The surface our binder covered was a largely helical patch, hydrophobic in the middle and charged around the rim. It belonged to a Tetracyclin repressor-like C-terminal domain-containing protein from Streptomyces.

Here is the target: MLGLVESTIAEALERAKASGELTADKDPVELARLFTTFIQGLRVMGAAQAGRKFLESAITAVMRTLD

And here is the starting minibinder, 94 residues long: SKELKEIIKEILELIEEIVEKVLKKGKEDEKKLAEELAEKLEEIAKKIKEGKGKGDIDEIKEILFEVFKKFVEEKGPKIPAKVQILVIIAIALL

Structure prediction before any mutation:
């Protein structure tokens, strides 16, 4: 499962880089690894009932890495 | 620990809210595509869960990723990367 998540994210980011949506300084593989790792943190915090605002804030922050 | 059904609902609602906030200044077409994709995935997840009960969650995720990839191929590059990543996160967290 983790391999499927990582490859799916990497493929999306490769397409975004090819189209110019993602800037040339971004590394799709590096970002895919970051997101895959981050998702495990979301699973832990969701199971710990961290709440919607916590999860939203964390997701918002990680999404900024694509800017 | 939590019922799978409730976890799916909670995550999809969160992703929909974040997608709306992220794309509020974006094109209406992109927002509609994100909402359509989220609704389709939720509908398929419900059908799979009804057929499988509380079965293998990894199998459900694999099916949803396949549906997601086909949907992206059908729409081409019209779906913003941020929307795609948010949907991938939602599927992964099921």
């Amino acid at each position: 499962m983790l391999g499927l998540v990582e490859s799916t994210i990497a493929e999306a980011l490769e397409r975004a880089k090819a189209s110019g949506e993602l800037t040339a300084d971004k590394d799709p593989v590096e970002l895919a690894r970051l997101f895959t790792t981050f998702i495990q943190g979301l699973r832990v915090m969701g199971a710990a009932q961290a709440g919607r605002k916590f999860l939203e804030s964390a997701i918002t922050a990680v999404m900024r890495t694509l800017d | 620990s939590k019922e799978l059904k409730e976890i799916i609902k909670e995550i999809l609602e969160l992703i929909e809210e974040i997608v709306e906030k992220v794309l509020k200044k974006g094109k209406e077409d992109e927002k509609k595509l994100a909402e359509e994709l989220a609704e389709k995935l939720e509908e398929i997840a419900k059908k799979i869960k009804e057929g499988k009960g509380k079965g293998d969650i990894d199998e459900i995720k694999e099916i949803l990723f396949e549906v997601f990839k086909k949907f992206v191929e059908e729409k081409g590059p019209k779906i913003p990367a941020k929307v795609q990543i948010l949907v991938i996160i939602a599927i992964a967290l099921l």

All the structures and binding effects you will meet came from computation, not experiment.

At the start, the binder's fourth helix laid Ile85, Ile88 and Ile89 across the middle of the patch, with the first and third helices contributing on either side. Each mutant was made from, and compared with, the best design so far, which I'll call the incumbent.

## Mutant 1: D58Y+I85L+I88Y

D58Y+I85L+I88Y weakened predicted binding. The binder's Ile85 had nestled among target Ile9, Leu13, Phe35 and Met63; leucine lost Leu13 and Met63 and picked up Leu66. Binder Tyr88 stayed on target Thr8 and Ile9, while binder Tyr58 only grazed the surface. The binder shifted, perhaps because its fourth helix fitted less neatly.

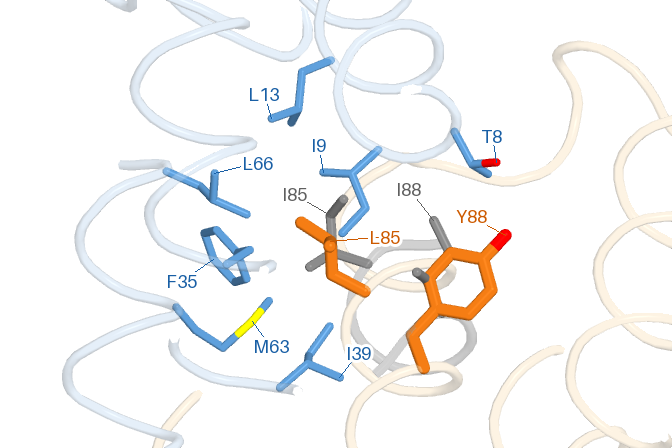
I85L+I88Y near target Thr8, Ile9 and Phe35, with old side chains gray, new ones orange and target residues blue. Only one of the repeated predictions is pictured each time, with dashes for its possible hydrogen bonds; the discussion ignores those that don't recur across predictions.

## Mutant 2: V72A+A81V

Given V72A+A81V, the mutant was expected to surpass the incumbent in binding. Binder residue 81, on the fourth helix, kept its backbone hydrogen bond to target Glu21, and as valine also rested against Ala16 and Glu21. Binder residue 72 remained marginal, so the added packing was the likelier cause. Both substitutions were carried forward.

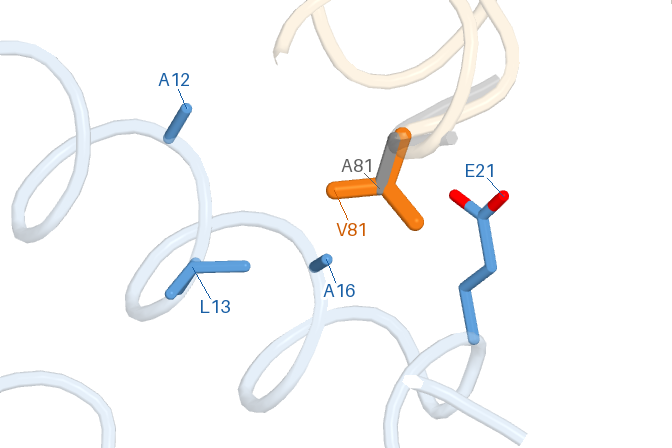
A81V beside target Ala16 and Glu21.

## Mutant 3: I7A+I85F

Think of I7A+I85F as a predicted downgrade to binding. The binder's Phe85 held target Phe35 and Met63 and reached Val62, but gave up Ile9 and Leu13. The ring may have been too bulky, although binder Ala7, on the first helix, also met target Gly46 for the first time.

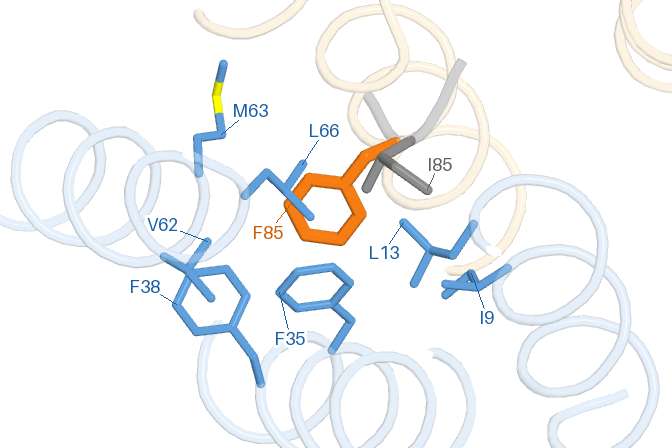
I85F among target Phe35, Val62 and Met63.

## Mutant 4: L14R+E17H+Q84S

Judged against the incumbent, the L14R+E17H+Q84S mutant's modelled hold was neither firmer nor looser. In a shifted pose, the first helix's Arg14 hydrogen-bonded to target Thr60 and the Glu56 backbone, while binder His17 made no lasting contact. Binder residue 84 lost its hydrogen bond to target Arg15, so gains and losses may have cancelled. The incumbent stayed.

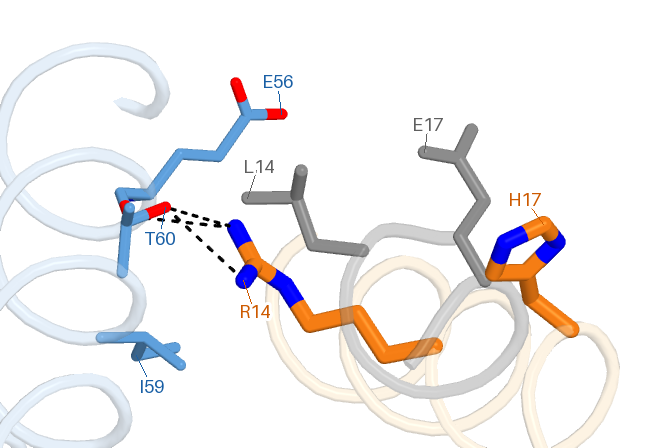
L14R+E17H near target Glu56, Ile59 and Thr60, with the old binder overlaid on the new pose.

## Mutant 5: K69E+I88K+A92M

As a result of K69E+I88K+A92M, predicted affinity decreased. Reversing the charge at binder position 69, on the third helix, turned a salt bridge with target Glu11 into a like-charge encounter, though another formed with Arg15. Binder Lys88 traded packing against target Thr8 and Ile9 for a hydrogen bond to the Thr8 backbone. Binder Met92 reached target Met1, apparently without making up the difference.

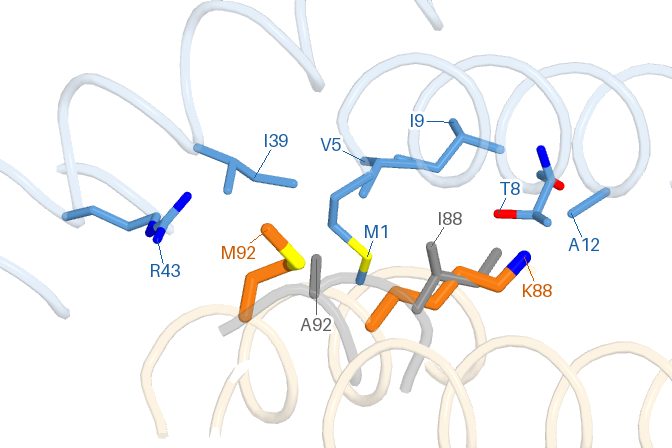
I88K+A92M near target Met1, Thr8, Ile9 and Ile39.

## Mutant 6: D58Y+I85K

With D58Y+I85K, computed binding came out far weaker than for the incumbent. The binder could not be placed reliably, leaving no contacts to interpret. I suspect the cost of burying a charge where its Ile85 had enjoyed hydrophobic neighbours.

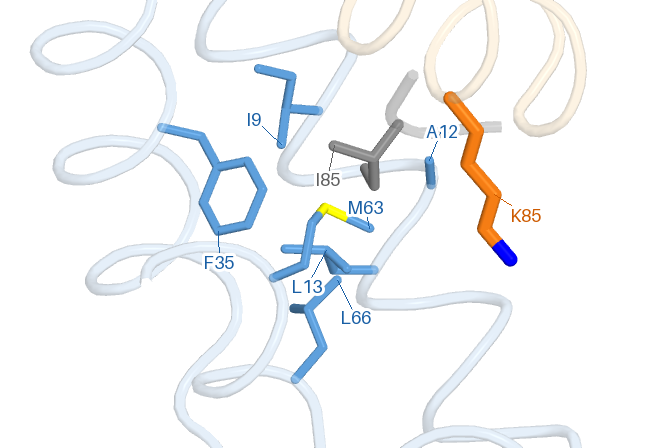
I85K with target Ile9, Leu13, Phe35 and Met63.

## Mutant 7: E73T+I88K

E73T+I88K was predicted to weaken binding. The binder's Lys88 still lay against target Thr8 and Ile9, but the pose moved, and binder loop residue 73 lost its glancing touch on target Arg15. Both mutants carrying Lys88 had now lost ground, suggesting that charge suited this spot poorly, though neither tested it alone.

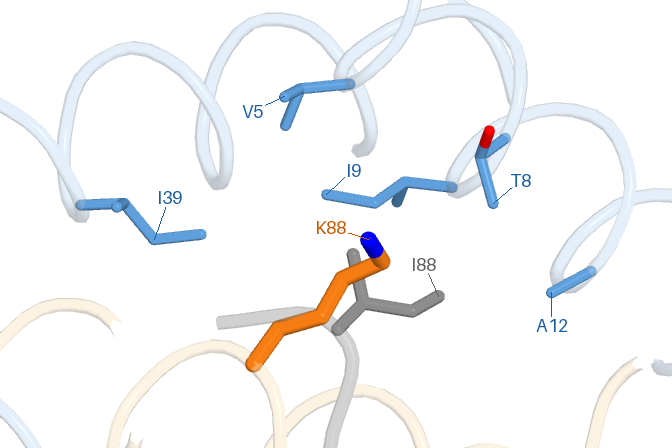
I88K beside target Thr8 and Ile9.

## Mutant 8: I8D

Given I8D, the mutant was expected to roughly equal the incumbent in binding, and it was not kept. The binder's Ile8, on the first helix, had no stable partner on the target, and aspartate merely brushed target Arg43. Elsewhere, a salt bridge to target Glu56 appeared and the hydrogen bond to Arg15 vanished.

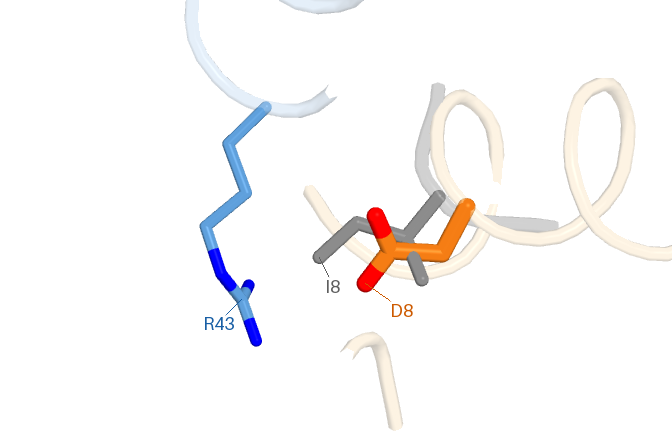
I8D near target Arg43.

## Mutant 9: I85F

I85F alone amounted to a large downgrade in predicted binding. The binder's new ring kept all of isoleucine's partners and added target Leu66, but the binder moved, and its Phe65 left target Val5. Touching more residues need not mean fitting better: the ring probably crowded the site.

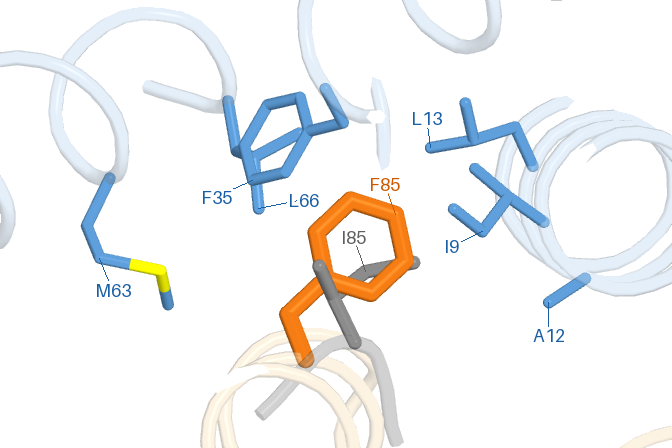
I85F among target Ile9, Leu13, Phe35, Met63 and Leu66.

## Mutant 10: I8E

Next to the incumbent's, the I8E mutant's computed grip was about the same, so the incumbent remained. Binder Glu8 found no lasting partner. The hydrogen bond from binder Gln84 to target Arg15 disappeared again without evident cost, suggesting that it contributed little.

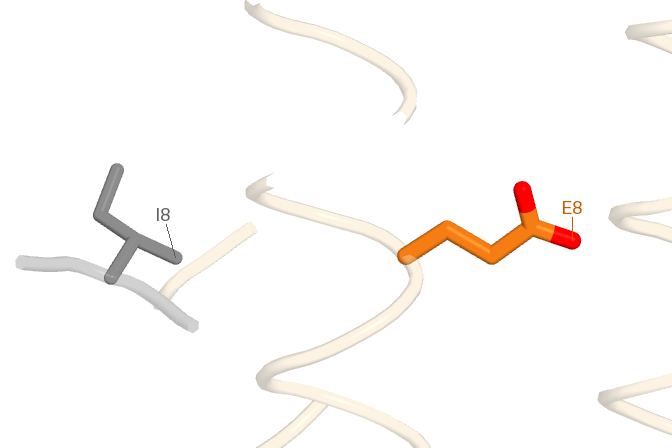
I8E, with the old binder overlaid on the new pose and no target residue near enough to draw.

## Mutant 11: I85V

As a result of I85V, predicted affinity increased greatly. Valine keeps isoleucine's branching next to the backbone but is one carbon smaller. It held target Phe35 and Met63, released Ile9 and Leu13, and gained Leu66. Farther off, binder Ser1 hydrogen-bonded to the backbone of target Gly46, and binder Glu3 settled against target Gly51. Plausibly, the smaller side chain let the whole binder seat better. This became the incumbent.

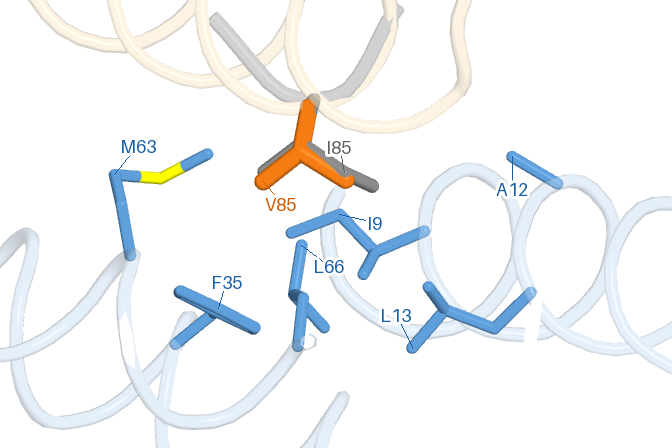
I85V among target Phe35, Met63 and Leu66.

## Mutant 12: F65I+A92M

With F65I+A92M, modelled binding came out much weaker. On the binder's third helix, Phe65 had covered target Met1, Leu4 and Val5; isoleucine touched Leu4 and Thr8. Binder Met92 spread onto target Met1 and Arg43 but lost alanine's backbone hydrogen bond to Arg43. The new contacts with target Gly46 and Gly51 also went, which may explain the size of the drop.

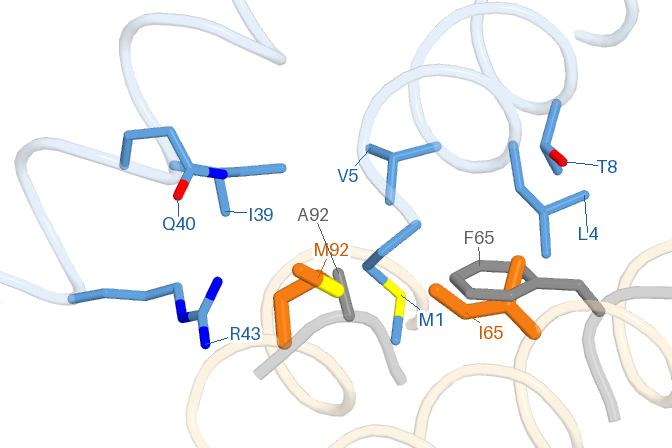
F65I+A92M near target Met1, Leu4, Val5 and Arg43.

## Mutant 13: G55E+F65I+E73R

G55E+F65I+E73R strengthened predicted binding, and all three substitutions were carried forward. Binder Ile65 again sat on target Leu4 and Thr8, while binder Lys61 regained target Met1 and binder Val81 reached target Leu13. Yet the binder's Glu55 had no steady partner, and its Arg73 brought a like charge near target Arg15. The contacts did not clearly explain the gain.

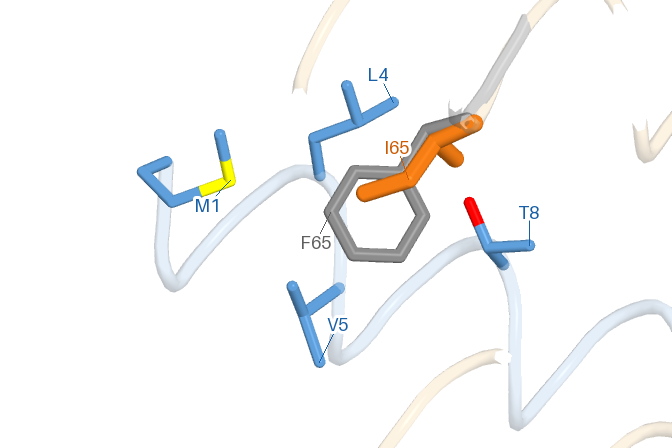
F65I beside target Met1, Leu4, Val5 and Thr8.

## Mutant 14: D58L+L86A

Given D58L+L86A, the mutant was expected to fall far short of the incumbent in binding. Binder Leu86 had leaned on target Met63; alanine scarcely reached it, and binder Lys82 lost it too. Uncovering that methionine probably cost more than binder Leu58 earned by packing against target Met1.

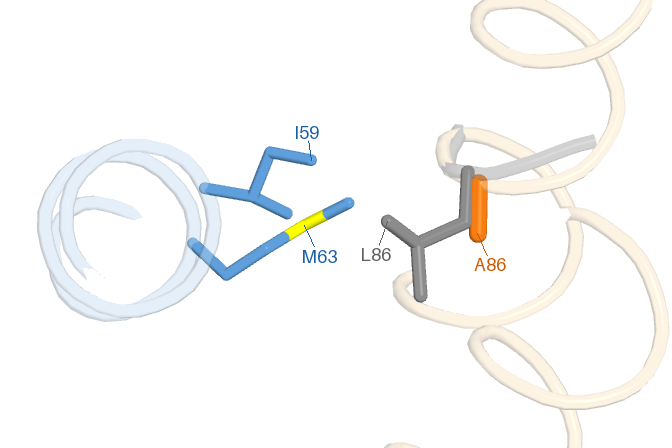
L86A near target Ile59 and Met63.

## Mutant 15: K31E+D58E+K69R

Think of K31E+D58E+K69R as a major downgrade to computed binding. Binder Glu58 gained a salt bridge with target Arg43, but binder Arg69 lost lysine's bridge to target Glu11, despite carrying the same charge. The binder's Glu31, on the second helix, only skimmed target Thr60. Again, a steep fall came with lost contacts to target Gly46 and Gly51.

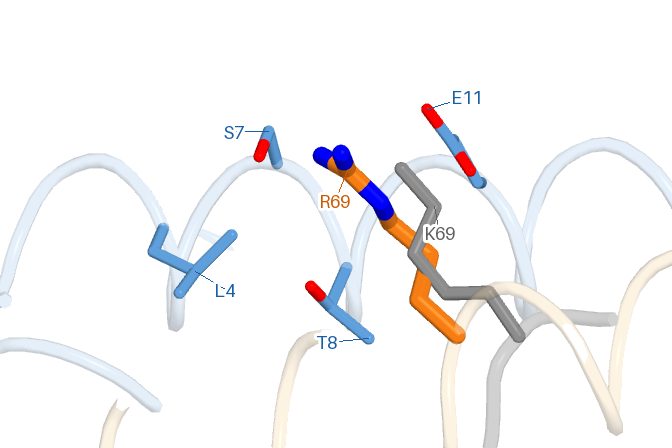
K69R near target Leu4, Thr8 and Glu11.

## Mutant 16: I57V+I63V+A92M

Judged against the incumbent, the I57V+I63V+A92M mutant's predicted hold was far looser. Binder Met92 added target Met1 and Val5 but lost the backbone hydrogen bond to Arg43, and the binder's N-terminal end let go of target Gly46 and Gly51. Neither third-helix valine steadily touched the target, though they might have altered the binder's own packing.

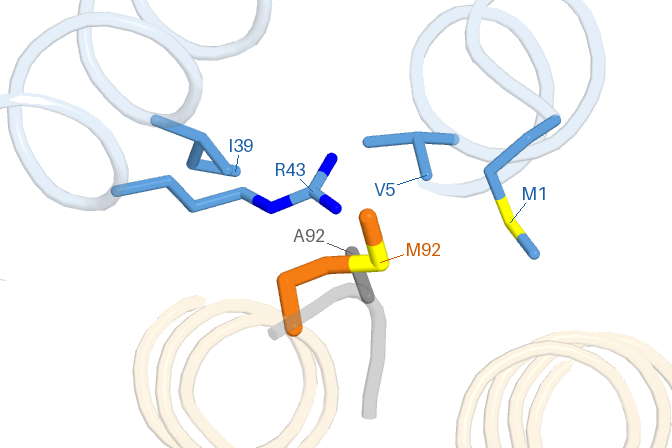
A92M among target Met1, Val5, Ile39 and Arg43.

## Mutant 17: E62V+E66K+A92M

After E62V+E66K+A92M, predicted affinity held, and the incumbent stayed. On the third helix, binder Val62 gave up target Leu4 as binder Lys66 took it up. This time binder Met92 kept the backbone hydrogen bond to target Arg43, which may be why methionine was tolerated.

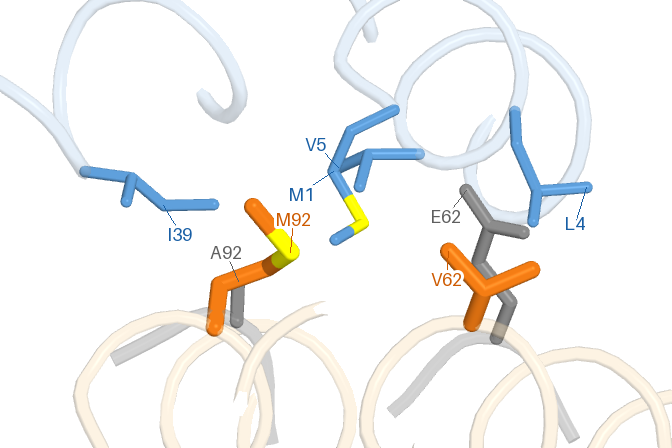
E62V+A92M near target Met1, Leu4, Val5 and Ile39.

## What this target wants

The best design was mutant 13, carrying G55E+F65I+V72A+E73R+A81V+I85V, and it was predicted to bind far better than the start.

Here is its sequence: SKELKEIIKEILELIEEIVEKVLKKGKEDEKKLAEELAEKLEEIAKKIKEGKGKEDIDEIKEILIEVFKKFAREKGPKIPVKVQVLVIIAIALL

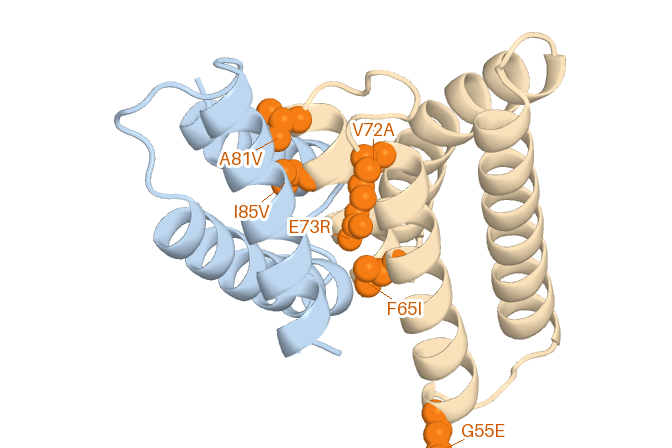
The final complex, with the target pale blue, the binder pale orange and side chains changed from the start as orange spheres.

The predictions favored a hydrophobic fourth helix with carefully sized side chains. The clearest preference was valine at binder position 85, facing target Phe35 and Met63. Combined substitutions also suggested valine at binder position 81 against target Ala16 and Glu21, leucine at 86 over target Met63, and isoleucine at 88 on target Thr8 and Ile9. The binder's Ile89 and Leu93, never varied, covered target Ile39 and Leu42, and alanine sufficed at 92.

Around that core, the favored design kept its N-terminal end on target Gly46 and Gly51, its Ile65 on target Leu4 and Thr8, and its Lys69 paired with target Glu11. The predictions argued against a ring at binder position 85 and, less directly, against lysine at 85 or 88, trimming Leu86, or adding bulk at 92 at the expense of the backbone hydrogen bond to target Arg43.